# Changing a minibinder's interface with the toxin PasT

This site posed a problem of mixed chemistry. A short helix and its neighbouring loop presented leucines, isoleucines and a tryptophan, bordered by aspartates, polar side chains and exposed backbone. A binder had to cover the nonpolar surface while accommodating groups that need water or a hydrogen-bonding partner.

The target was the ribosome association toxin PasT (RatA) of the RatAB toxin-antitoxin module from Streptosporangiaceae, and the binder was a helical protein of 91 residues. All structures and binding outcomes here were computed, with no measurements behind them.

Target sequence: MPQISATAFVPASAAELRQIVREGIGLPTLAPHVLEVEPQSDGTARWSVLLNGSRVGWTQREATTSGQRLVFTQTQGDFDSLAVTWTFAPDCAGTWVGLNIAFHLGIDGLAPLLDPIWAQSLRAHADLLLSALASAKEPNDHD

Starting binder: SKEEKKKEYEERIKEALKILKEKKKTYPKKDKKRVFRLFLNTIVLFKINPDFFFNPNKKLTKKEQEELEKKNEIIENLDLDGLEELFDKLQ

This is the structural model for those sequences.
Amino acid sequence: MPQISATAFVPASAAELRQIVREGIGLPTLAPHVLEVEPQSDGTARWSVLLNGSRVGWTQREATTSGQRLVFTQTQGDFDSLAVTWTFAPDCAGTWVGLNIAFHLGIDGLAPLLDPIWAQSLRAHADLLLSALASAKEPNDHD
Amino acid sequence: SKEEKKKEYEERIKEALKILKEKKKTYPKKDKKRVFRLFLNTIVLFKINPDFFFNPNKKLTKKEQEELEKKNEIIENLDLDGLEELFDKLQ
Repeated sequence: MPQISATAFVPASAAELRQIVREGIGLPTLAPHVLEVEPQSDGTARWSVLLNGSRVGWTQREATTSGQRLVFTQTQGDFDSLAVTWTFAPDCAGTWVGLNIAFHLGIDGLAPLLDPIWAQSLRAHADLLLSALASAKEPNDHD
Repeated sequence: SKEEKKKEYEERIKEALKILKEKKKTYPKKDKKRVFRLFLNTIVLFKINPDFFFNPNKKLTKKEQEELEKKNEIIENLDLDGLEELFDKLQ
């Protein structure tokens, strides 16, 4: 199963960042390529993002996790399988935030050719999202 | 190095296109729509600005972003027959 990882330092507490990610509804404001994060009545959340300029959507559910991790798995959507793991490691004046995305496109015979391309797209998504979190928490704005 | 990466992706795209043309009849109908859409989205972005694939901090220009959104909206709203028609017309 192909996977990507990204990490960034965010000058905010791990608890605050974990809650922002867990709720998710504020992420489209921070990172415009995240088009929608909508909680559902059954405890899942619908995600829609812009990957390679196209709308890619999935519904995810939070799996049982420990306090420094949030794990989400796709229940239905545009991937054959998708697992998103967030980590929050406190450090001095902030948090090292990690994002790992494991995916399977489920395209018979084409995985070796297409997986690297789509891994690069998911890595770009992860980098943009972490950069948006880091920028949103920098103390250069007074608000 | 950017030119080498561009040629590498062009070769990967050509190989994927060849496989898809040979195998399209063997994919289940539900997978065909997803496969064609994913592949077409990749091709459109690559043709509009291939450097976007190699530079994660690169931003598309306003004109490029508008063109990408227009083309991908068309692809998103097509049924399987329309997607297959666009796929068969790939350059």

Each trial made one change to the parent, meaning the best design so far.

## 1. A16V

Binder A16, in helix 1, rested against target L113. The binder bearing A16V was predicted to engage the target about as tightly as the parent, which was retained. Valine touched target L110 instead, and binder I19 lost target L113, suggesting that packing was merely redistributed.

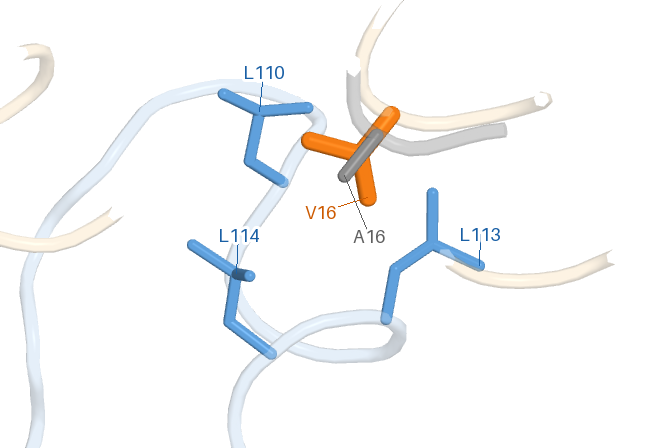
A16V, with the old side chain in gray, the new one in orange and target L110, L113 and L114 in blue. Dashes in these pictures mark polar contacts in a single prediction; only those that persist from model to model count as bonds in the text.

## 2. F53R

Binder F53, in helix 3, lay against target I117 and made a backbone hydrogen bond to target Q120. Modelled binding for F53R came out about the same, and the change was dropped. Arginine found no lasting contact, so the phenyl ring probably offered little net benefit.

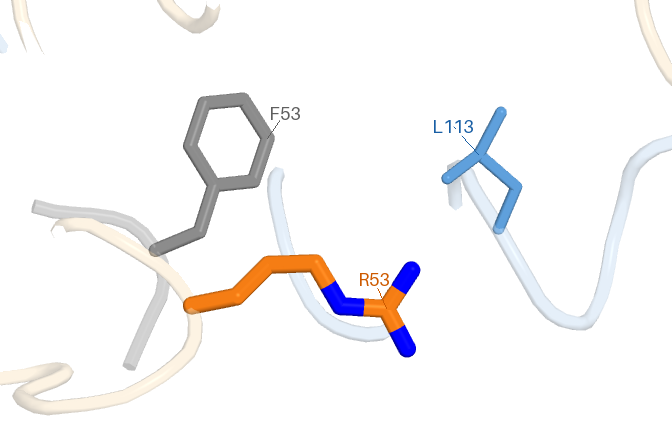
F53R and target L113, with the old binder laid onto the new pose.

## 3. L38S

Binder L38, in helix 2, contacted target W118. Predicted affinity for L38S stayed about level, and the parent stood. Serine only grazed W118, and the pose shifted: binder I13 reached target L113 while binder Y9 left target I117 and Q120. The rearrangement may have offset the lost leucine.

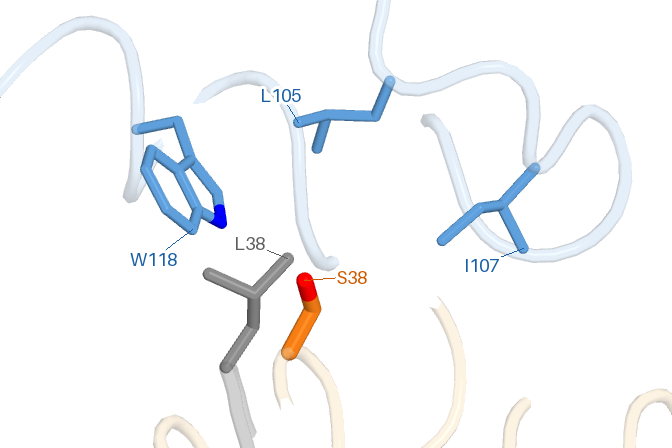
L38S with target L105, I107 and W118.

## 4. L68K

Binder L68, in helix 4, sat against target G53. Carrying L68K, the binder was essentially unchanged in predicted binding, so leucine stayed. Lysine kept the G53 contact and hydrogen-bonded to target S54, but binder N41 lost its own bond to that serine, apparently an even exchange.

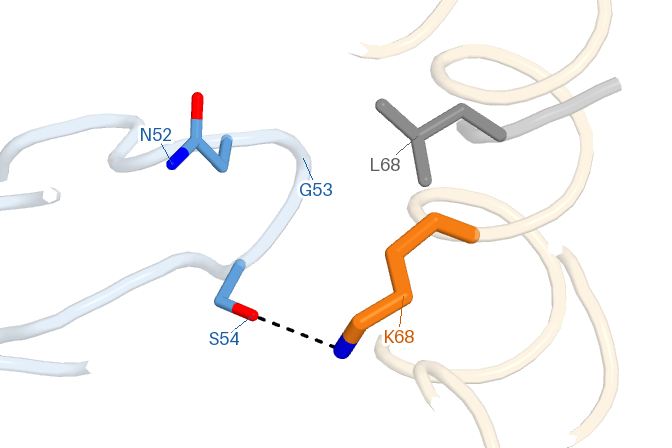
L68K with target N52, G53 and S54.

## 5. Y9F

Binder Y9, in helix 1, touched target I117 and hydrogen-bonded to target Q120. Computed affinity for Y9F was effectively unaltered, and the parent was kept. Phenylalanine preserved the packing without the hydrogen bond, which therefore seemed dispensable in this parent.

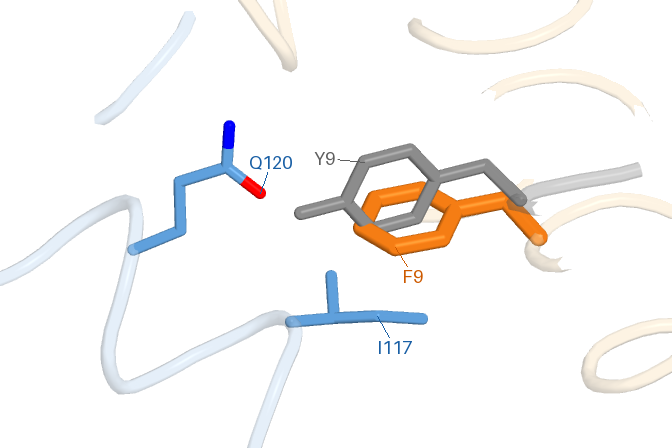
Y9F with target I117 and Q120.

## 6. Y9K

Y9K replaced the same tyrosine, the partner of target I117 and Q120, with a flexible, charged residue. This binder was expected to hold the target about as tightly as the parent and was set aside. Lysine made no persistent contact, implying that even the ring mattered little at this stage.

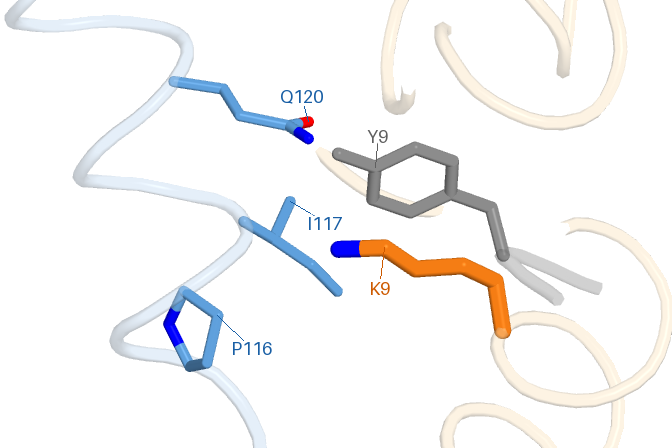
Y9K with target P116, I117 and Q120.

## 7. F53V

Binder F53 still touched target I117 and made its backbone bond to target Q120. The F53V variant was predicted to bind better and became the parent. Valine kept only the I117 contact, while helix 1 readjusted: binder R12 bonded to the backbone of target P112, and binder Y9 and I19 reached target L113 and G109, respectively. A compact nonpolar residue may have allowed a fit that phenylalanine and arginine did not.

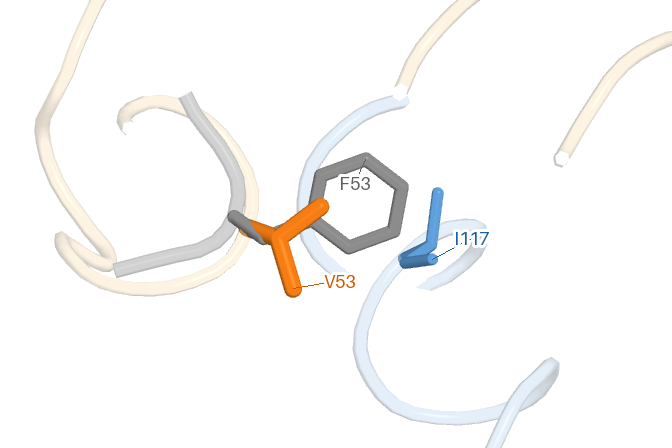
F53V and target I117, with the old binder laid onto the new pose.

## 8. A16S

In the new parent, binder A16 only brushed target L110 and L113. Predicted affinity for A16S went up, and the change was carried forward. Serine touched those leucines just as lightly, and binder E76 lost its packing and salt bridge with target R55. The contacts did not explain the gain.

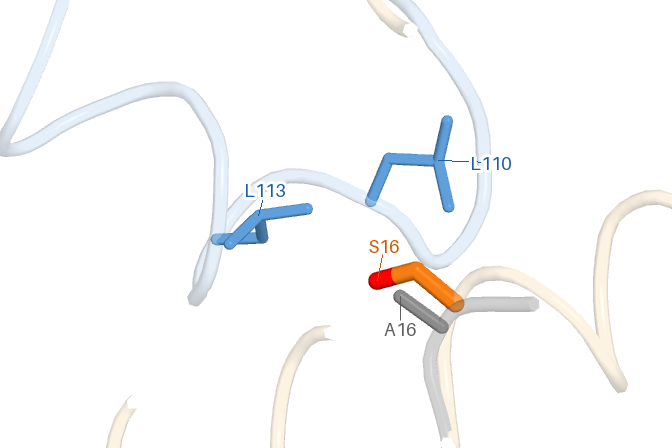
A16S with target L110 and L113.

## 9. R12K

Binder R12, in helix 1, lay against target P112 and hydrogen-bonded to its backbone. With R12K, modelled binding was about unchanged, and arginine stayed. Lysine merely skimmed target P112 and L113, and binder F52 lost its backbone bond to target Q120. A long, positive side chain seemed sufficient even without the P112 bond.

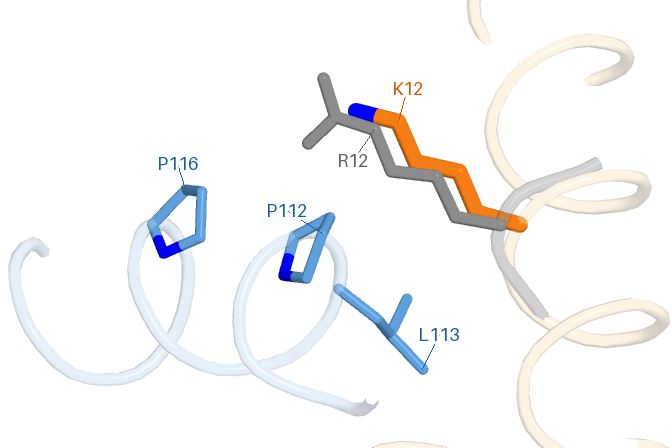
R12K with target P112, L113 and P116.

## 10. V53T

Binder V53 rested on target I117. Predicted affinity for V53T fell in the same class as the parent's, so valine remained. Threonine, similar in shape but polar, touched target Q120 instead. Binder Y9 regained its bond to Q120 while binder I13 and I19 lost packing, so gains and losses plausibly cancelled.

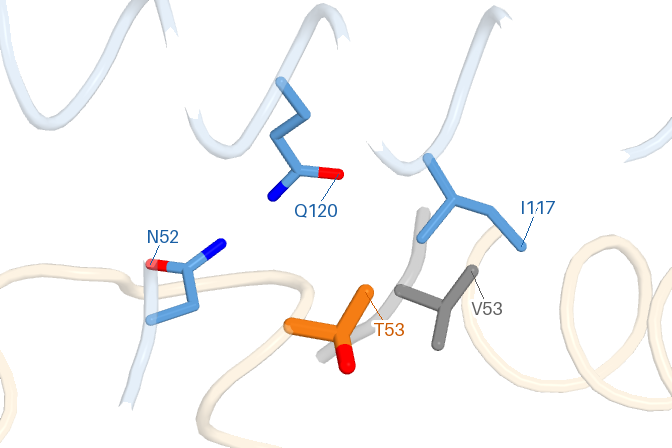
V53T with target N52, I117 and Q120.

## 11. L38Q

Binder L38 now contacted target I107 and W118. The binder bearing L38Q was predicted to engage the target less tightly than the parent and was discarded. Glutamine kept W118, lost I107 and bonded to the backbone of target D78. Binder R34 lost its bond to that backbone, and binder R37 lost its D78 salt bridge and its bond to target R55. Unlike the short serine tried in an earlier parent, glutamine may have reached far enough to disrupt this polar network.

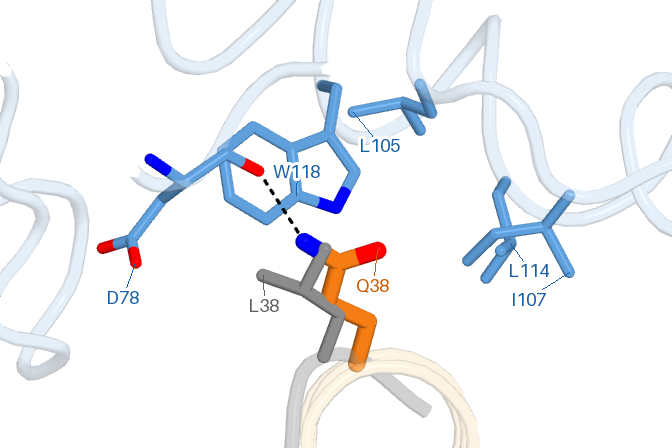
L38Q with target D78, L105, I107, L114 and W118.

## 12. R12G

R12G removed the binder side chain that touched target P112 and bonded to its backbone. Modelled binding came out worse, and the parent stood. Glycine made only glancing contact with target L113. Since lysine had been tolerated without the bond, the likelier causes were the loss of a long, charged side chain or glycine's tendency to destabilize helices.

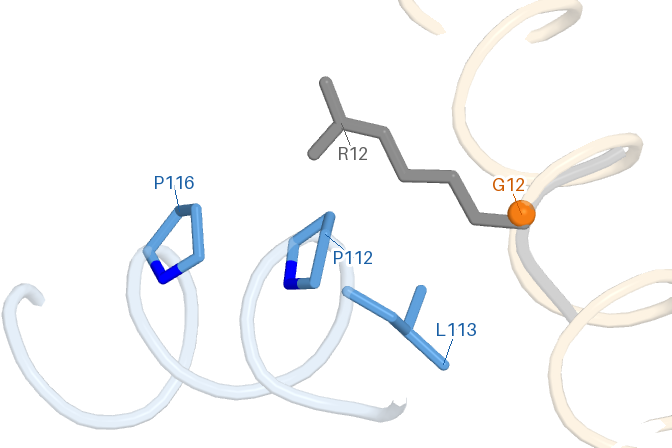
R12G with target P112, L113 and P116.

## 13. V35I

Binder V35, in helix 2, pressed against target I107. Predicted affinity for V35I rose, making this variant the parent. Isoleucine kept that contact, while binder Y27 gained packing with target D108 and binder E76 with target R55. The extra carbon probably filled the space beside I107 more completely.

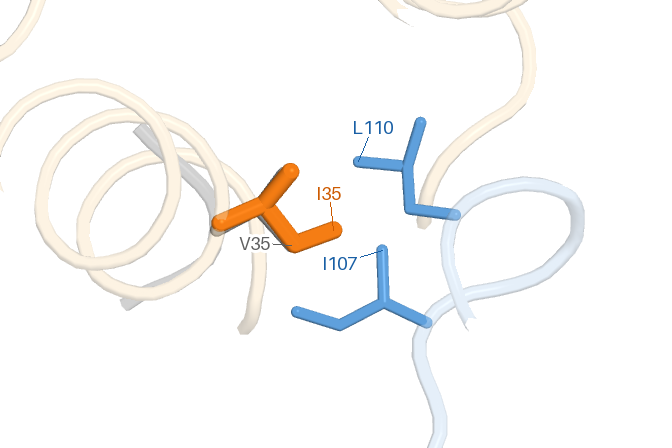
V35I with target I107 and L110.

## 14. F52Y

Binder F52, in helix 3, lay against target N52. Carrying F52Y, the binder roughly matched the parent in computed binding, and the change was not kept. Tyrosine added a hydrogen bond to N52 and packing with target Q120. The bond may only have repaid the cost of taking polar groups away from water.

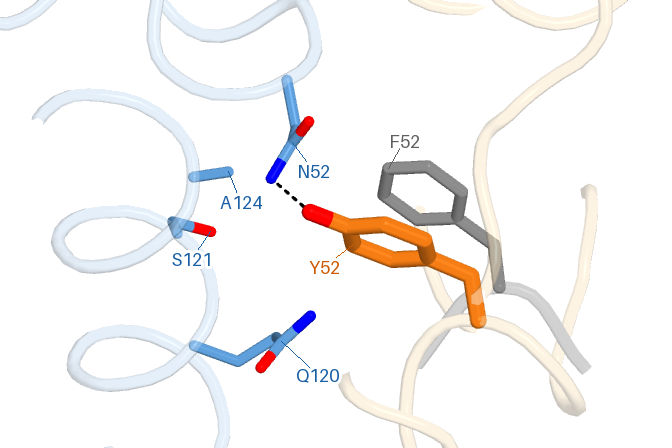
F52Y with target N52, Q120, S121 and A124.

## 15. Q65F

Binder Q65, in helix 4, scarcely reached target L50 and G53. Expected affinity for Q65F was essentially unaltered, so glutamine stayed. The ring settled against target L50 and N52, and the contacts did not reveal why this added packing brought no benefit.

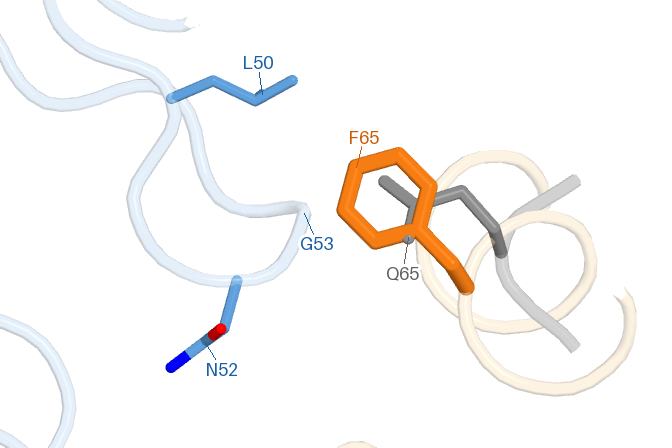
Q65F with target L50, N52 and G53.

## 16. S16L

Binder S16 sat against target L113 in this parent. The binder bearing S16L was predicted to engage the target far less tightly and was discarded. Leucine still touched L113, but binder F39 lost that contact and binder R12 lost its bond to target P112. As alanine, valine and serine had all been accommodated, leucine probably exceeded the available room and displaced its neighbours.

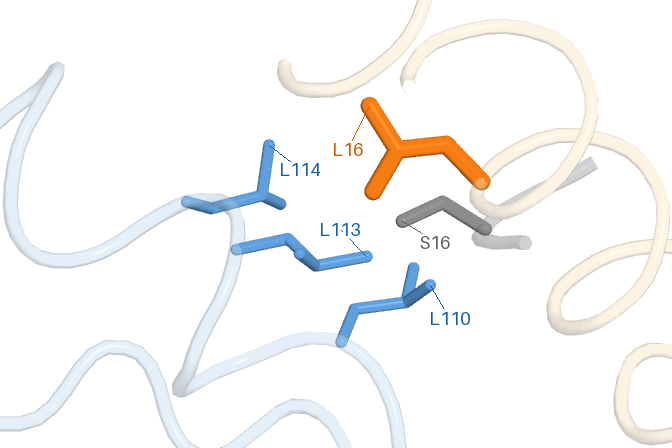
S16L with target L110, L113 and L114.

## 17. E69I

Binder E69, in helix 4, made only faint contact with target L50 and G53. The E69I variant was modelled to bind better and became the parent. Isoleucine packed against both residues, although binder L68 lost target N52 and G53. A branched hydrocarbon likely suited this uncharged patch better than a carboxylate, which is costly to bury.

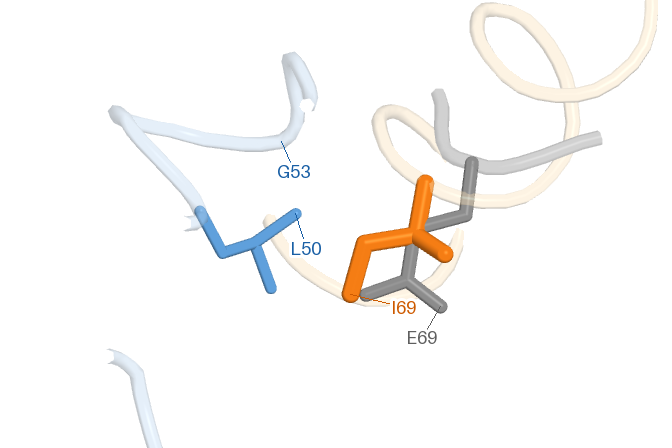
E69I with target L50 and G53.

## 18. Y9F

Binder Y9 now touched target I117 without bonding to target Q120. Predicted affinity for Y9F went down, and tyrosine was retained. Phenylalanine contacted target L113 as well as I117, and binder K23 gained packing with target D108, so the contacts left the decline unexplained. The same change had been neutral in trial 5, suggesting that its effect depended on the surrounding design.

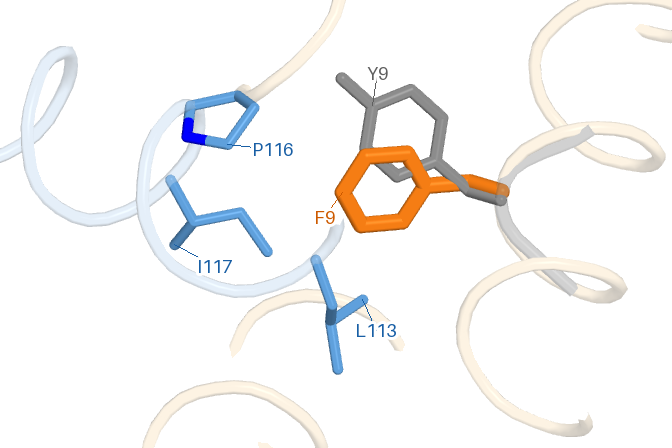
Y9F with target L113, P116 and I117.

## The final design

The best design was the trial 17 variant, carrying A16S, V35I, F53V and E69I. It was predicted to bind far better than the starting binder, and its interface was modelled with confidence.

Final binder: SKEEKKKEYEERIKESLKILKEKKKTYPKKDKKRIFRLFLNTIVLFKINPDFVFNPNKKLTKKEQEELIKKNEIIENLDLDGLEELFDKLQ

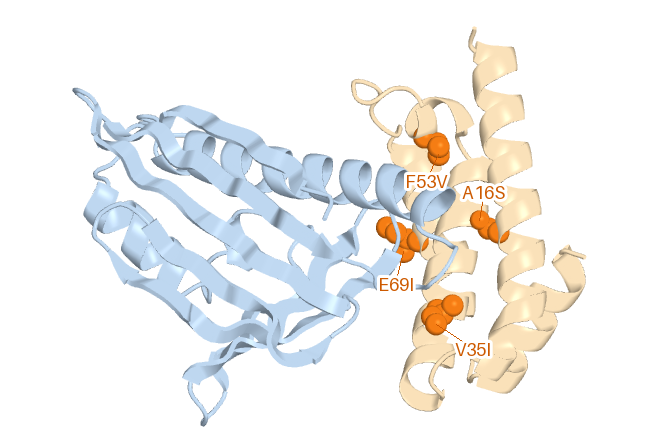
The whole final complex, with the target in pale blue, the binder in pale orange and side chains that differ from the start as orange spheres.

## What this target wants from a binder

The predictions favored compact, branched nonpolar residues on the target's hydrophobic surface: binder I35 against target I107, binder V53 against target I117, and binder I69 against target L50 and G53. Threonine served about as well at position 53. Binder L38, F39 and T42 covered the target helix around L113 and W118, while binder position 16 called for a small residue, preferably serine.

Polar contacts bordered this packing. Binder R34 and R37 engaged target D78, binder K23 and Y27 engaged target D108, and binder N72 and E76 bonded along target G53 to R55, though none of these binder positions was varied. The predictions also favored a long, positive residue over glycine at binder position 12 and, in the final design, tyrosine over phenylalanine at position 9.

They argued most strongly against leucine's bulk at binder position 16, and also against glutamine at position 38, within reach of target D78. An added hydrogen bond or aromatic contact did not by itself ensure better predicted binding.